Swaps in a minibinder against chorismate--pyruvate lyase

Target, chorismate--pyruvate lyase from Mycobacteriaceae: MTVNSAQLLPSNAPVAVPACADHDAPGPVTHGEPSQRCLLSEQEIRAFSRDLRILLATNGTLTRILSVLIDEEVAVRVLEQTIETRSPELPQFEAFGDSRVLRRKVILEGKVSERPFVAADSSIAIDLLPSSVEANLKQTKRPIGEIMASSHLELFKEKPEFWMGDTPGWAVPAMNHALRQKTVGRRYRMIIEGQPAVVVSEYFPLDLF

Starting design, a minibinder of 79 residues: MSSMSSEEVEELLYYVLDLIAEIRKFPITEEIRELFKRFGEVYDKLRESPSPEAIRELIEIAERLKEILERLRREREAQ

The two are predicted to dock like this:
């Protein structure tokens, strides 16, 4: 069966917006974080569509799961990749210390349809990792998990944090969605050879799921 | 232009998003990519705290994108 984006979310069932004033841990100052976000409970997550719940629950390769759900190969479109001299002063980056940070912002989209589905922002403490990993990251657009696996590095993903908030501004031109639609955010650290050297933030606009 | 209501700012944001959607139908040049990046930065500023400076920047981006779209359409029609 062929699935398009309208059928990926079988209904636009209203999702109750949590009443909260919690501030998420935003990225660097130049990134623009959502103005407000609310941490999501497991009960609130259970109210999402099945497709979205599967994507949020996966501890595997997000692009492969997404490709199954949309019945189309997923392409990774790199919007920006930079190296910064240090991490911002935020709790999620505490373990980065004085390391340089490779920052990569991507859109996960259907390879044929070019329809965007997920935005992702990865921060990598490259000085905590072998230099061969840095070279691979600079020379390719390969997913970070794939690079780590091909380098035979032990990788563990911590339990993610989930919130409801706004789509970050860097993703808005590429996502072509309504300004007022809320987005589910997911953030976790990757522990590489015992080092919490990667922070991944992923954004799932509700109107797509 | 001395002050805009929140509704007027939102209308301008939707107008710019419409321009972006039309421009995306053409190859994305470095000029276009930079304007999209500037828009993302202004979008975040406006969602956090509207300011006359951010509104002025949004208007400048809108004007520039409109000029680019008109040029792209003319070039396509000339083919």

The site centers on a short target helix containing G169, V172, P173 and A174, and on the following loop, which carries L179 and R180. Strand residues R77 and E80 lie to one side. Structures and outcomes alike are computed: a prediction, not an assay, decides how each variant ranks.

The binder meets this surface with two helices. On helix 1, L13, Y14 and L17 gather around target L179, I20 rests on target P173, and E10 forms a salt bridge with target R180. On helix 2, F36, F39 and Y43 together cover target V172, P173 and L179, while K37 pairs with target E80.

The first variant, L17M on helix 1, ranks about level with the starting design. Methionine lies against target L179 just as leucine does. The two side chains are hydrophobic and similar in size, which probably lets either do the job. The binder keeps L17.

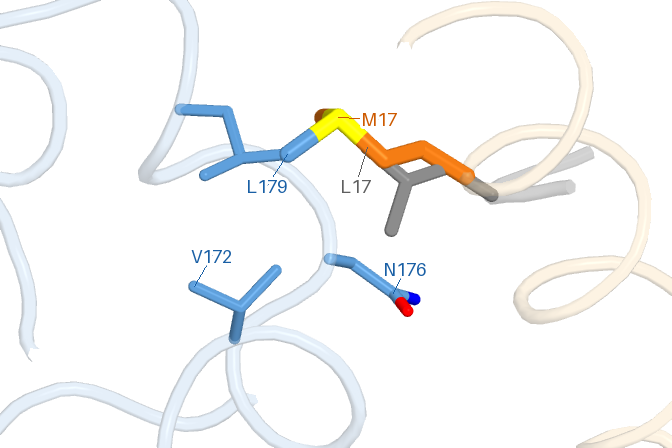
L17M near target V172, N176 and L179, with the old side chain in gray, the new one in orange and target residues in blue. Each close-up shows one of several predicted models, with close polar atoms joined by dashes; the discussion ignores those that don't recur across predictions.

D44I+R47K, both on helix 2, is predicted to diminish binding sharply. In the starting design, binder D44 hydrogen-bonds to the backbone of target G169, and binder R47 forms a salt bridge with target D166. The variant has no reliable placement on the target, so its new contacts are unknown. Lysine keeps the positive charge, whereas an isoleucine side chain cannot hydrogen-bond, but this pair alone cannot assign the loss. Neither swap is kept.

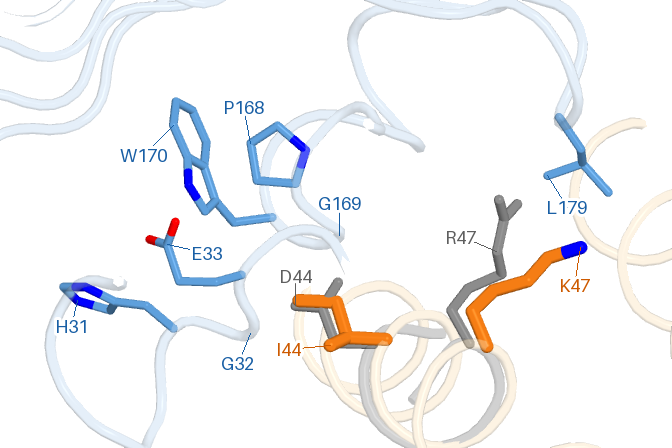
D44I+R47K laid onto the earlier design's pose, near target G32, P168, G169, W170 and L179.

On its own, D44I also ranks far lower than the starting design, and is dropped. The binder again lacks a dependable pose, so this swap is enough to cause a large loss without R47K. An aspartate carboxylate is a good acceptor for a backbone NH near the start of a helix, as at target G169. A branched hydrocarbon would likely leave that group without its partner.

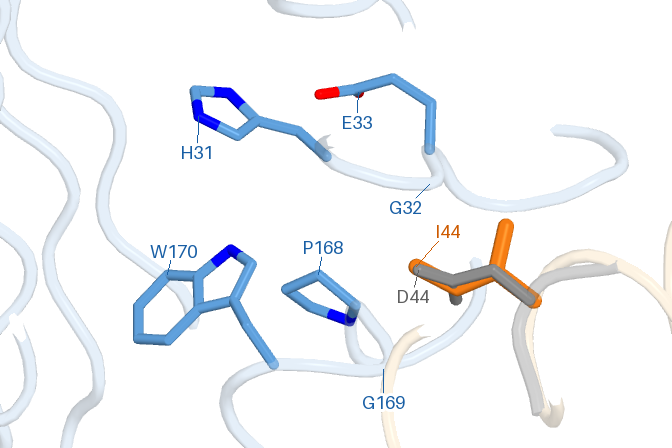
D44I superimposed on the earlier design's pose, beside target P168, G169 and W170.

R47S is predicted to boost binding and becomes the best design so far. The salt bridge to target D166 gives way to a hydrogen bond from serine to target R180. Other binder residues gain too: Y43 now lies against R180 and hydrogen-bonds to its backbone, and E10 reaches target L179. Removing a long, positive side chain may let the target's own arginine settle closer, a fit apparently worth more than the salt bridge.

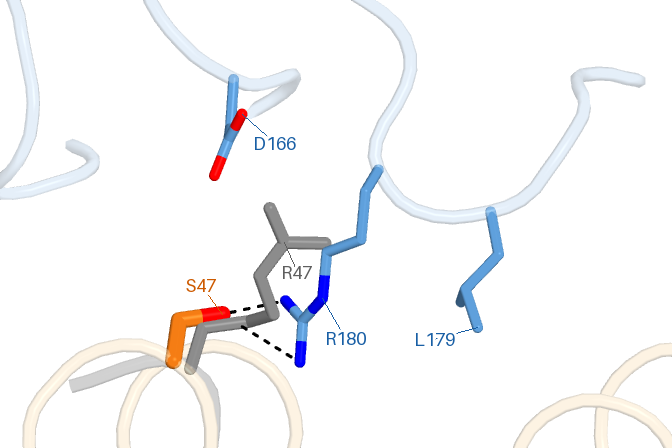
R47S with target D166, L179 and R180.

With S47 carried forward, D44G ranks far lower. Glycine has no side chain to bond with the backbone of target G169, and the binder's placement becomes uncertain. Glycine can also loosen a helix, but since a bulky replacement and a tiny one both fare badly, the missing hydrogen bond is the simplest shared explanation. D44 stays.

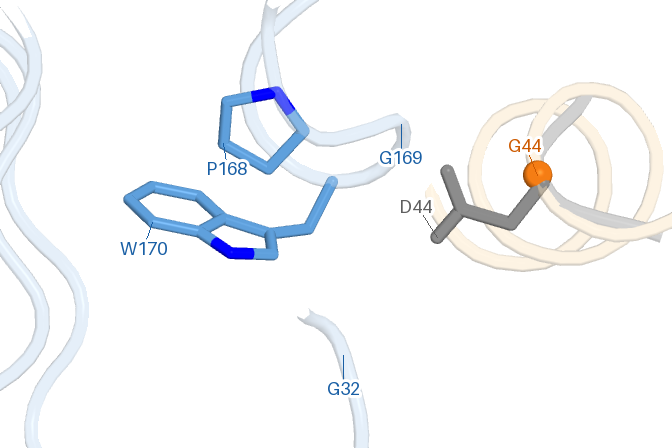
D44G laid onto the earlier design's pose, with target G32, P168, G169 and W170.

E48R, a charge reversal on helix 2, leaves the ranking essentially unchanged. The glutamate only grazes target E33 and S35, and the arginine only grazes target V29. This position seems too peripheral for its charge to matter much, and the swap is not adopted.

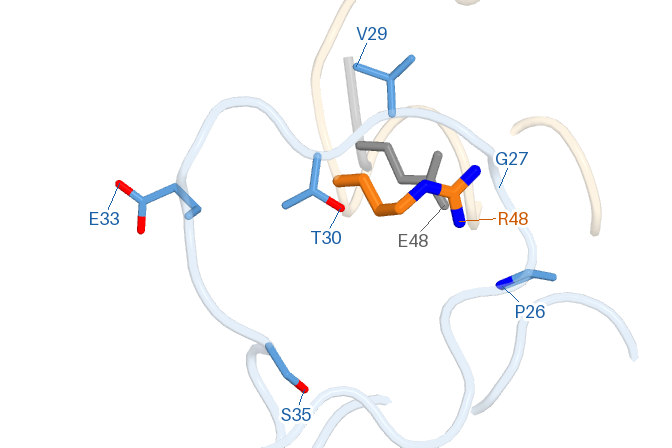
E48R near target V29, T30, E33 and S35.

The helix 1 pair L13Q+R24W ranks higher, and both swaps join S47 in the best design so far. At binder position 13, glutamine preserves the contact with target L179 and adds a hydrogen bond to target R180. At position 24, the old arginine touches target A174 but sits near the like charge of target R77. Tryptophan lies against both and hydrogen-bonds to the backbone of target P173.

Elsewhere, the backbone of binder Y43 gains a hydrogen bond to target R180, while binder S47 loses its bond to that residue and binder F39 loses contact with target P173. Replacing charge repulsion with an aromatic ring against arginine is plausibly helpful, as is the new polar contact at position 13, but neither swap can be credited separately.

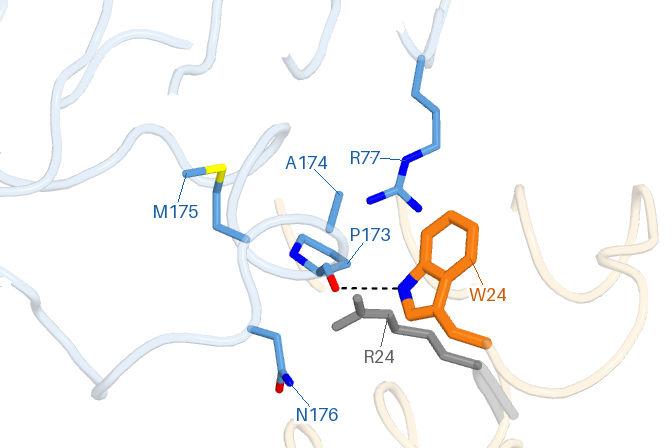
R24W among target R77, P173, A174, M175 and N176.

R33F+L46A, on helix 2, ranks far below the best design so far and is set aside. Binder R33 has no consistent target contact, binder L46 only brushes target R180, and the variant yields no trustworthy pose. The contacts do not explain so large a loss. An effect on the binder's own fold is possible, from either swap or both.

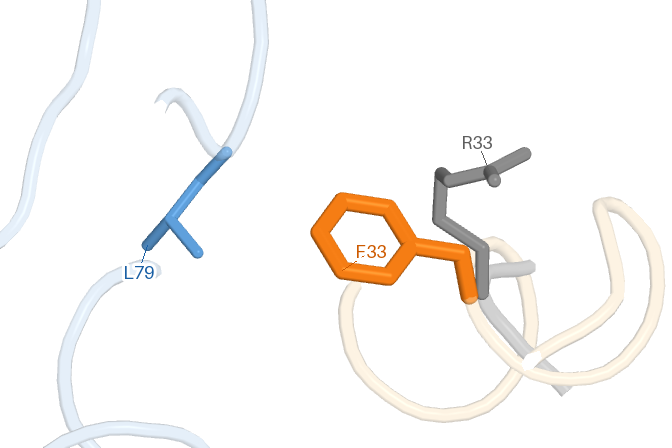
R33F overlaid on the earlier design's pose, with target L79.

Y43F is predicted to diminish binding greatly. This helix 2 tyrosine nestles among target D166, G169, V172, L179 and R180, and its side chain hydrogen-bonds to D166 and to the backbone of R180. Phenylalanine lacks only the hydroxyl, yet the variant cannot be placed with confidence. The hydroxyl appears to anchor the ring in the site, and Y43 is retained.

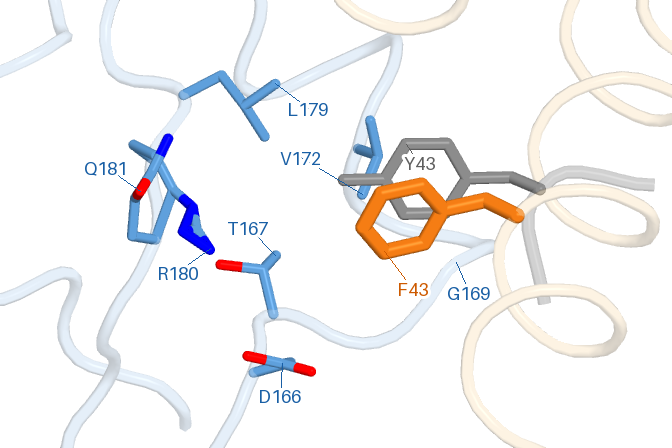
Y43F with target D166, G169, V172, L179 and R180.

Combining swaps on both helices, I20L+Y43E ranks far lower and is discarded. Before the swaps, binder I20 rests on target P173 and binder Y43 holds its central place; afterward, no reliable pose emerges. Glutamate can accept hydrogen bonds, but it lacks the ring's broad surface and would bring negative charge near target D166. That makes Y43E a reasonable suspect, though a cost from I20L cannot be excluded.

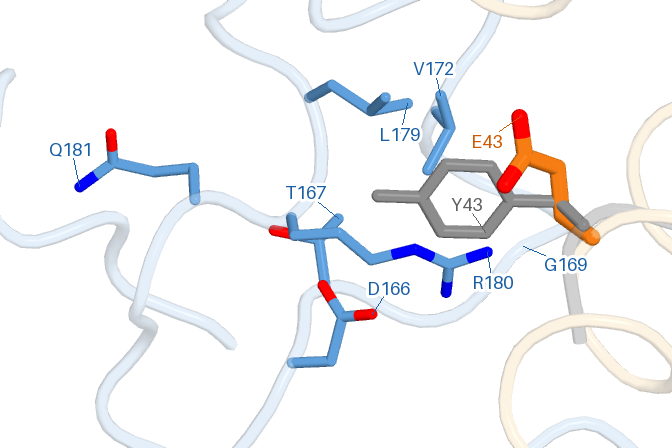
Y43E laid onto the earlier design's pose, among target D166, G169, V172, L179 and R180.

Q13E, on helix 1, is predicted to boost binding, so the best design so far now carries E13, W24 and S47. Glutamate has nearly the shape of glutamine and still lies against target L179, but the hydrogen bond to target R180 becomes a salt bridge. That charge pairing is the likely source of the gain. Alongside it, binder Y14 gains a hydrogen bond to the backbone of target L179, binder S47 recovers its bond to R180, and binder Y43 loses its bond to target D166.

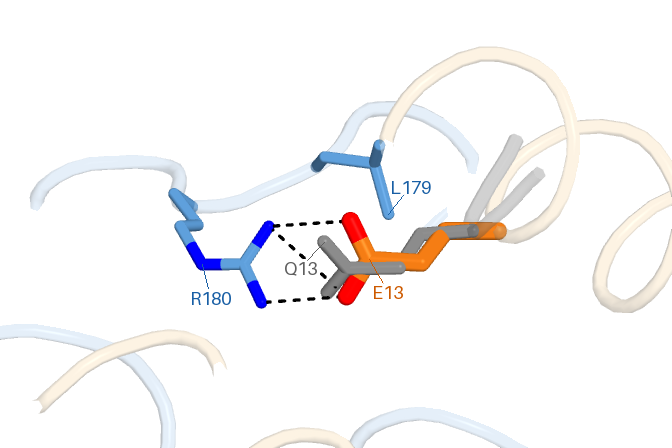
Q13E beside target L179 and R180.

Tried in this new background, E48R again makes no appreciable difference to the ranking. Glutamate skims target S35, and arginine skims target V29 and S35. Neither forms a substantial contact, which fits a position on the rim of the interface. E48 remains.

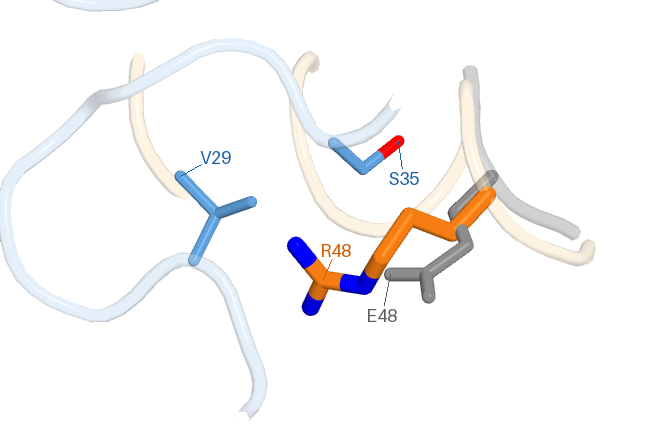
E48R with target V29 and S35.

For W24Y+Y43D, the ranking is much lower. The swaps remove the tryptophan that spans target R77, P173 and A174, along with the tyrosine seated against target G169, V172, L179 and R180. The resulting pose is too uncertain to read. A short aspartate is unlikely to fill the space of an aromatic ring, in keeping with the other swaps at binder position 43, but the effect of W24Y alone is unknown. Neither is carried forward.

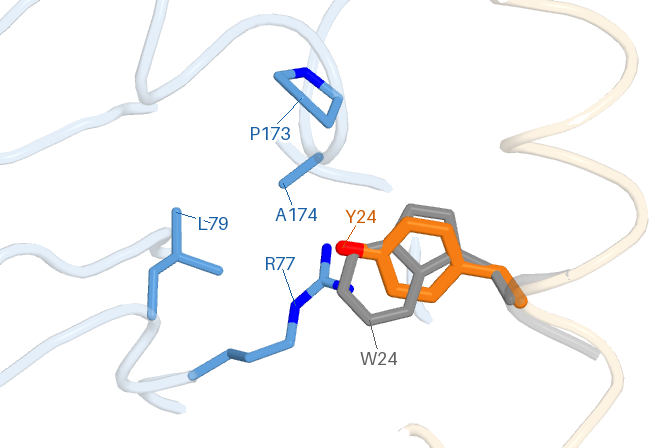
W24Y superimposed on the earlier design's pose, near target R77, L79, P173 and A174.

L46E, on helix 2, is predicted to diminish binding and is not kept. Leucine and glutamate each make only glancing contact with target R180, and no salt bridge appears, so the contacts offer little explanation. Leucine may help support the binder's helices, which would also fit the result for R33F+L46A. Simply placing an acid near a target arginine does not ensure a gain.

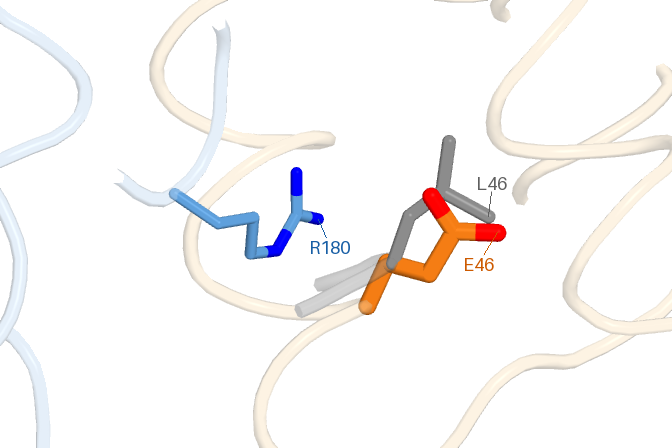
L46E beside target R180.

Y14F+L17E, on helix 1, ranks far lower, leaving the best design so far unchanged. Binder Y14 lies against target A178 and L179 and hydrogen-bonds to the L179 backbone, while binder L17 also touches L179. The variant has no dependable placement. One swap removes a hydroxyl and the other puts a charge beside a hydrophobic side chain, so either could be costly.

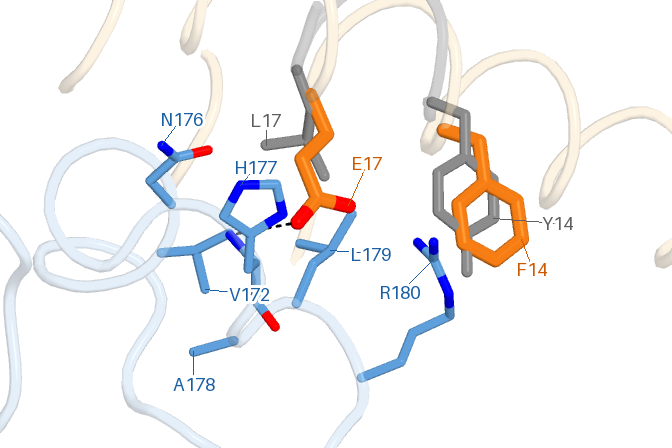
Y14F+L17E near target V172, N176, A178, L179 and R180.

Repeated with E13 in place, Y43F is again predicted to diminish binding steeply, and tyrosine stays. This time the pose is readable. Phenylalanine still touches target G169, V172, L179 and R180, but its hydrogen bonding with R180 is gone. Binder L17 picks up contacts with target V172 and P173, while binder W24 loses its hydrogen bond to P173 and binder F36 loses contact with it. Packing alone seems insufficient here. Since the bond to target D166 is already absent in this background, the hydroxyl's bond to the R180 backbone is probably the more important one.

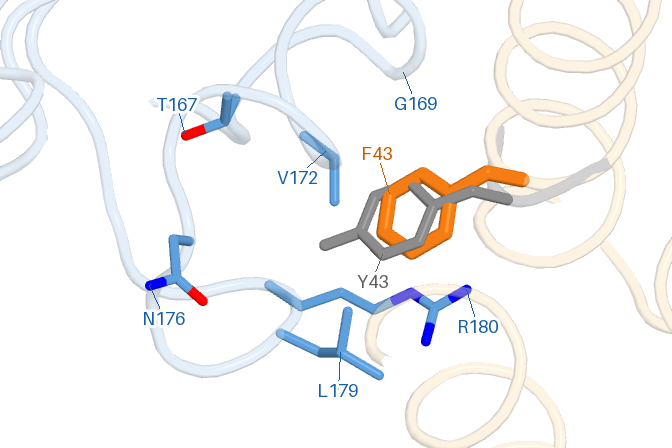
Y43F among target T167, G169, V172, N176, L179 and R180.

The best design overall is the starting design with L13E+R24W+R47S, position 13 having passed through glutamine. It ranks far higher than the start, and its interface is predicted with confidence.

Final design: MSSMSSEEVEELEYYVLDLIAEIWKFPITEEIRELFKRFGEVYDKLSESPSPEAIRELIEIAERLKEILERLRREREAQ

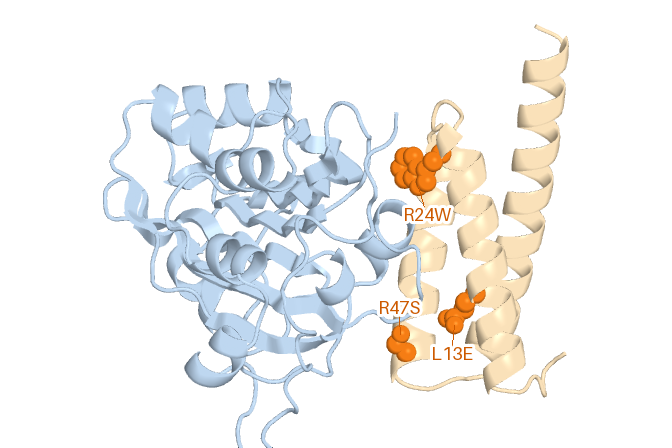
The whole final complex, with the target in pale blue, the binder in pale orange and side chains that differ from the start as orange spheres.

The predictions favor a binder that covers the hydrophobic patch of target V172, P173 and L179 and hydrogen-bonds to the backbone around it. The clearest requirements are on helix 2: tyrosine at 43, with its hydroxyl reaching the backbone of target R180, and aspartate at 44, reaching that of target G169. Binder Y14, L17, I20 and F36 supply the surrounding packing, and methionine is tolerated at 17.

Around target R180, the predictions favor glutamate at binder position 13 and a small, polar serine at 47. Tryptophan at 24 appears to suit target R77 and P173, though its support comes from a paired swap. Binder K37 pairs with target E80 but is untested, and position 48 accepts either charge. The changes to avoid are replacing Y43, even with phenylalanine, removing the hydrogen-bonding side chain at 44, and putting glutamate at 46. On the evidence of pairs only, Y14F+L17E and R33F+L46A are also disfavored.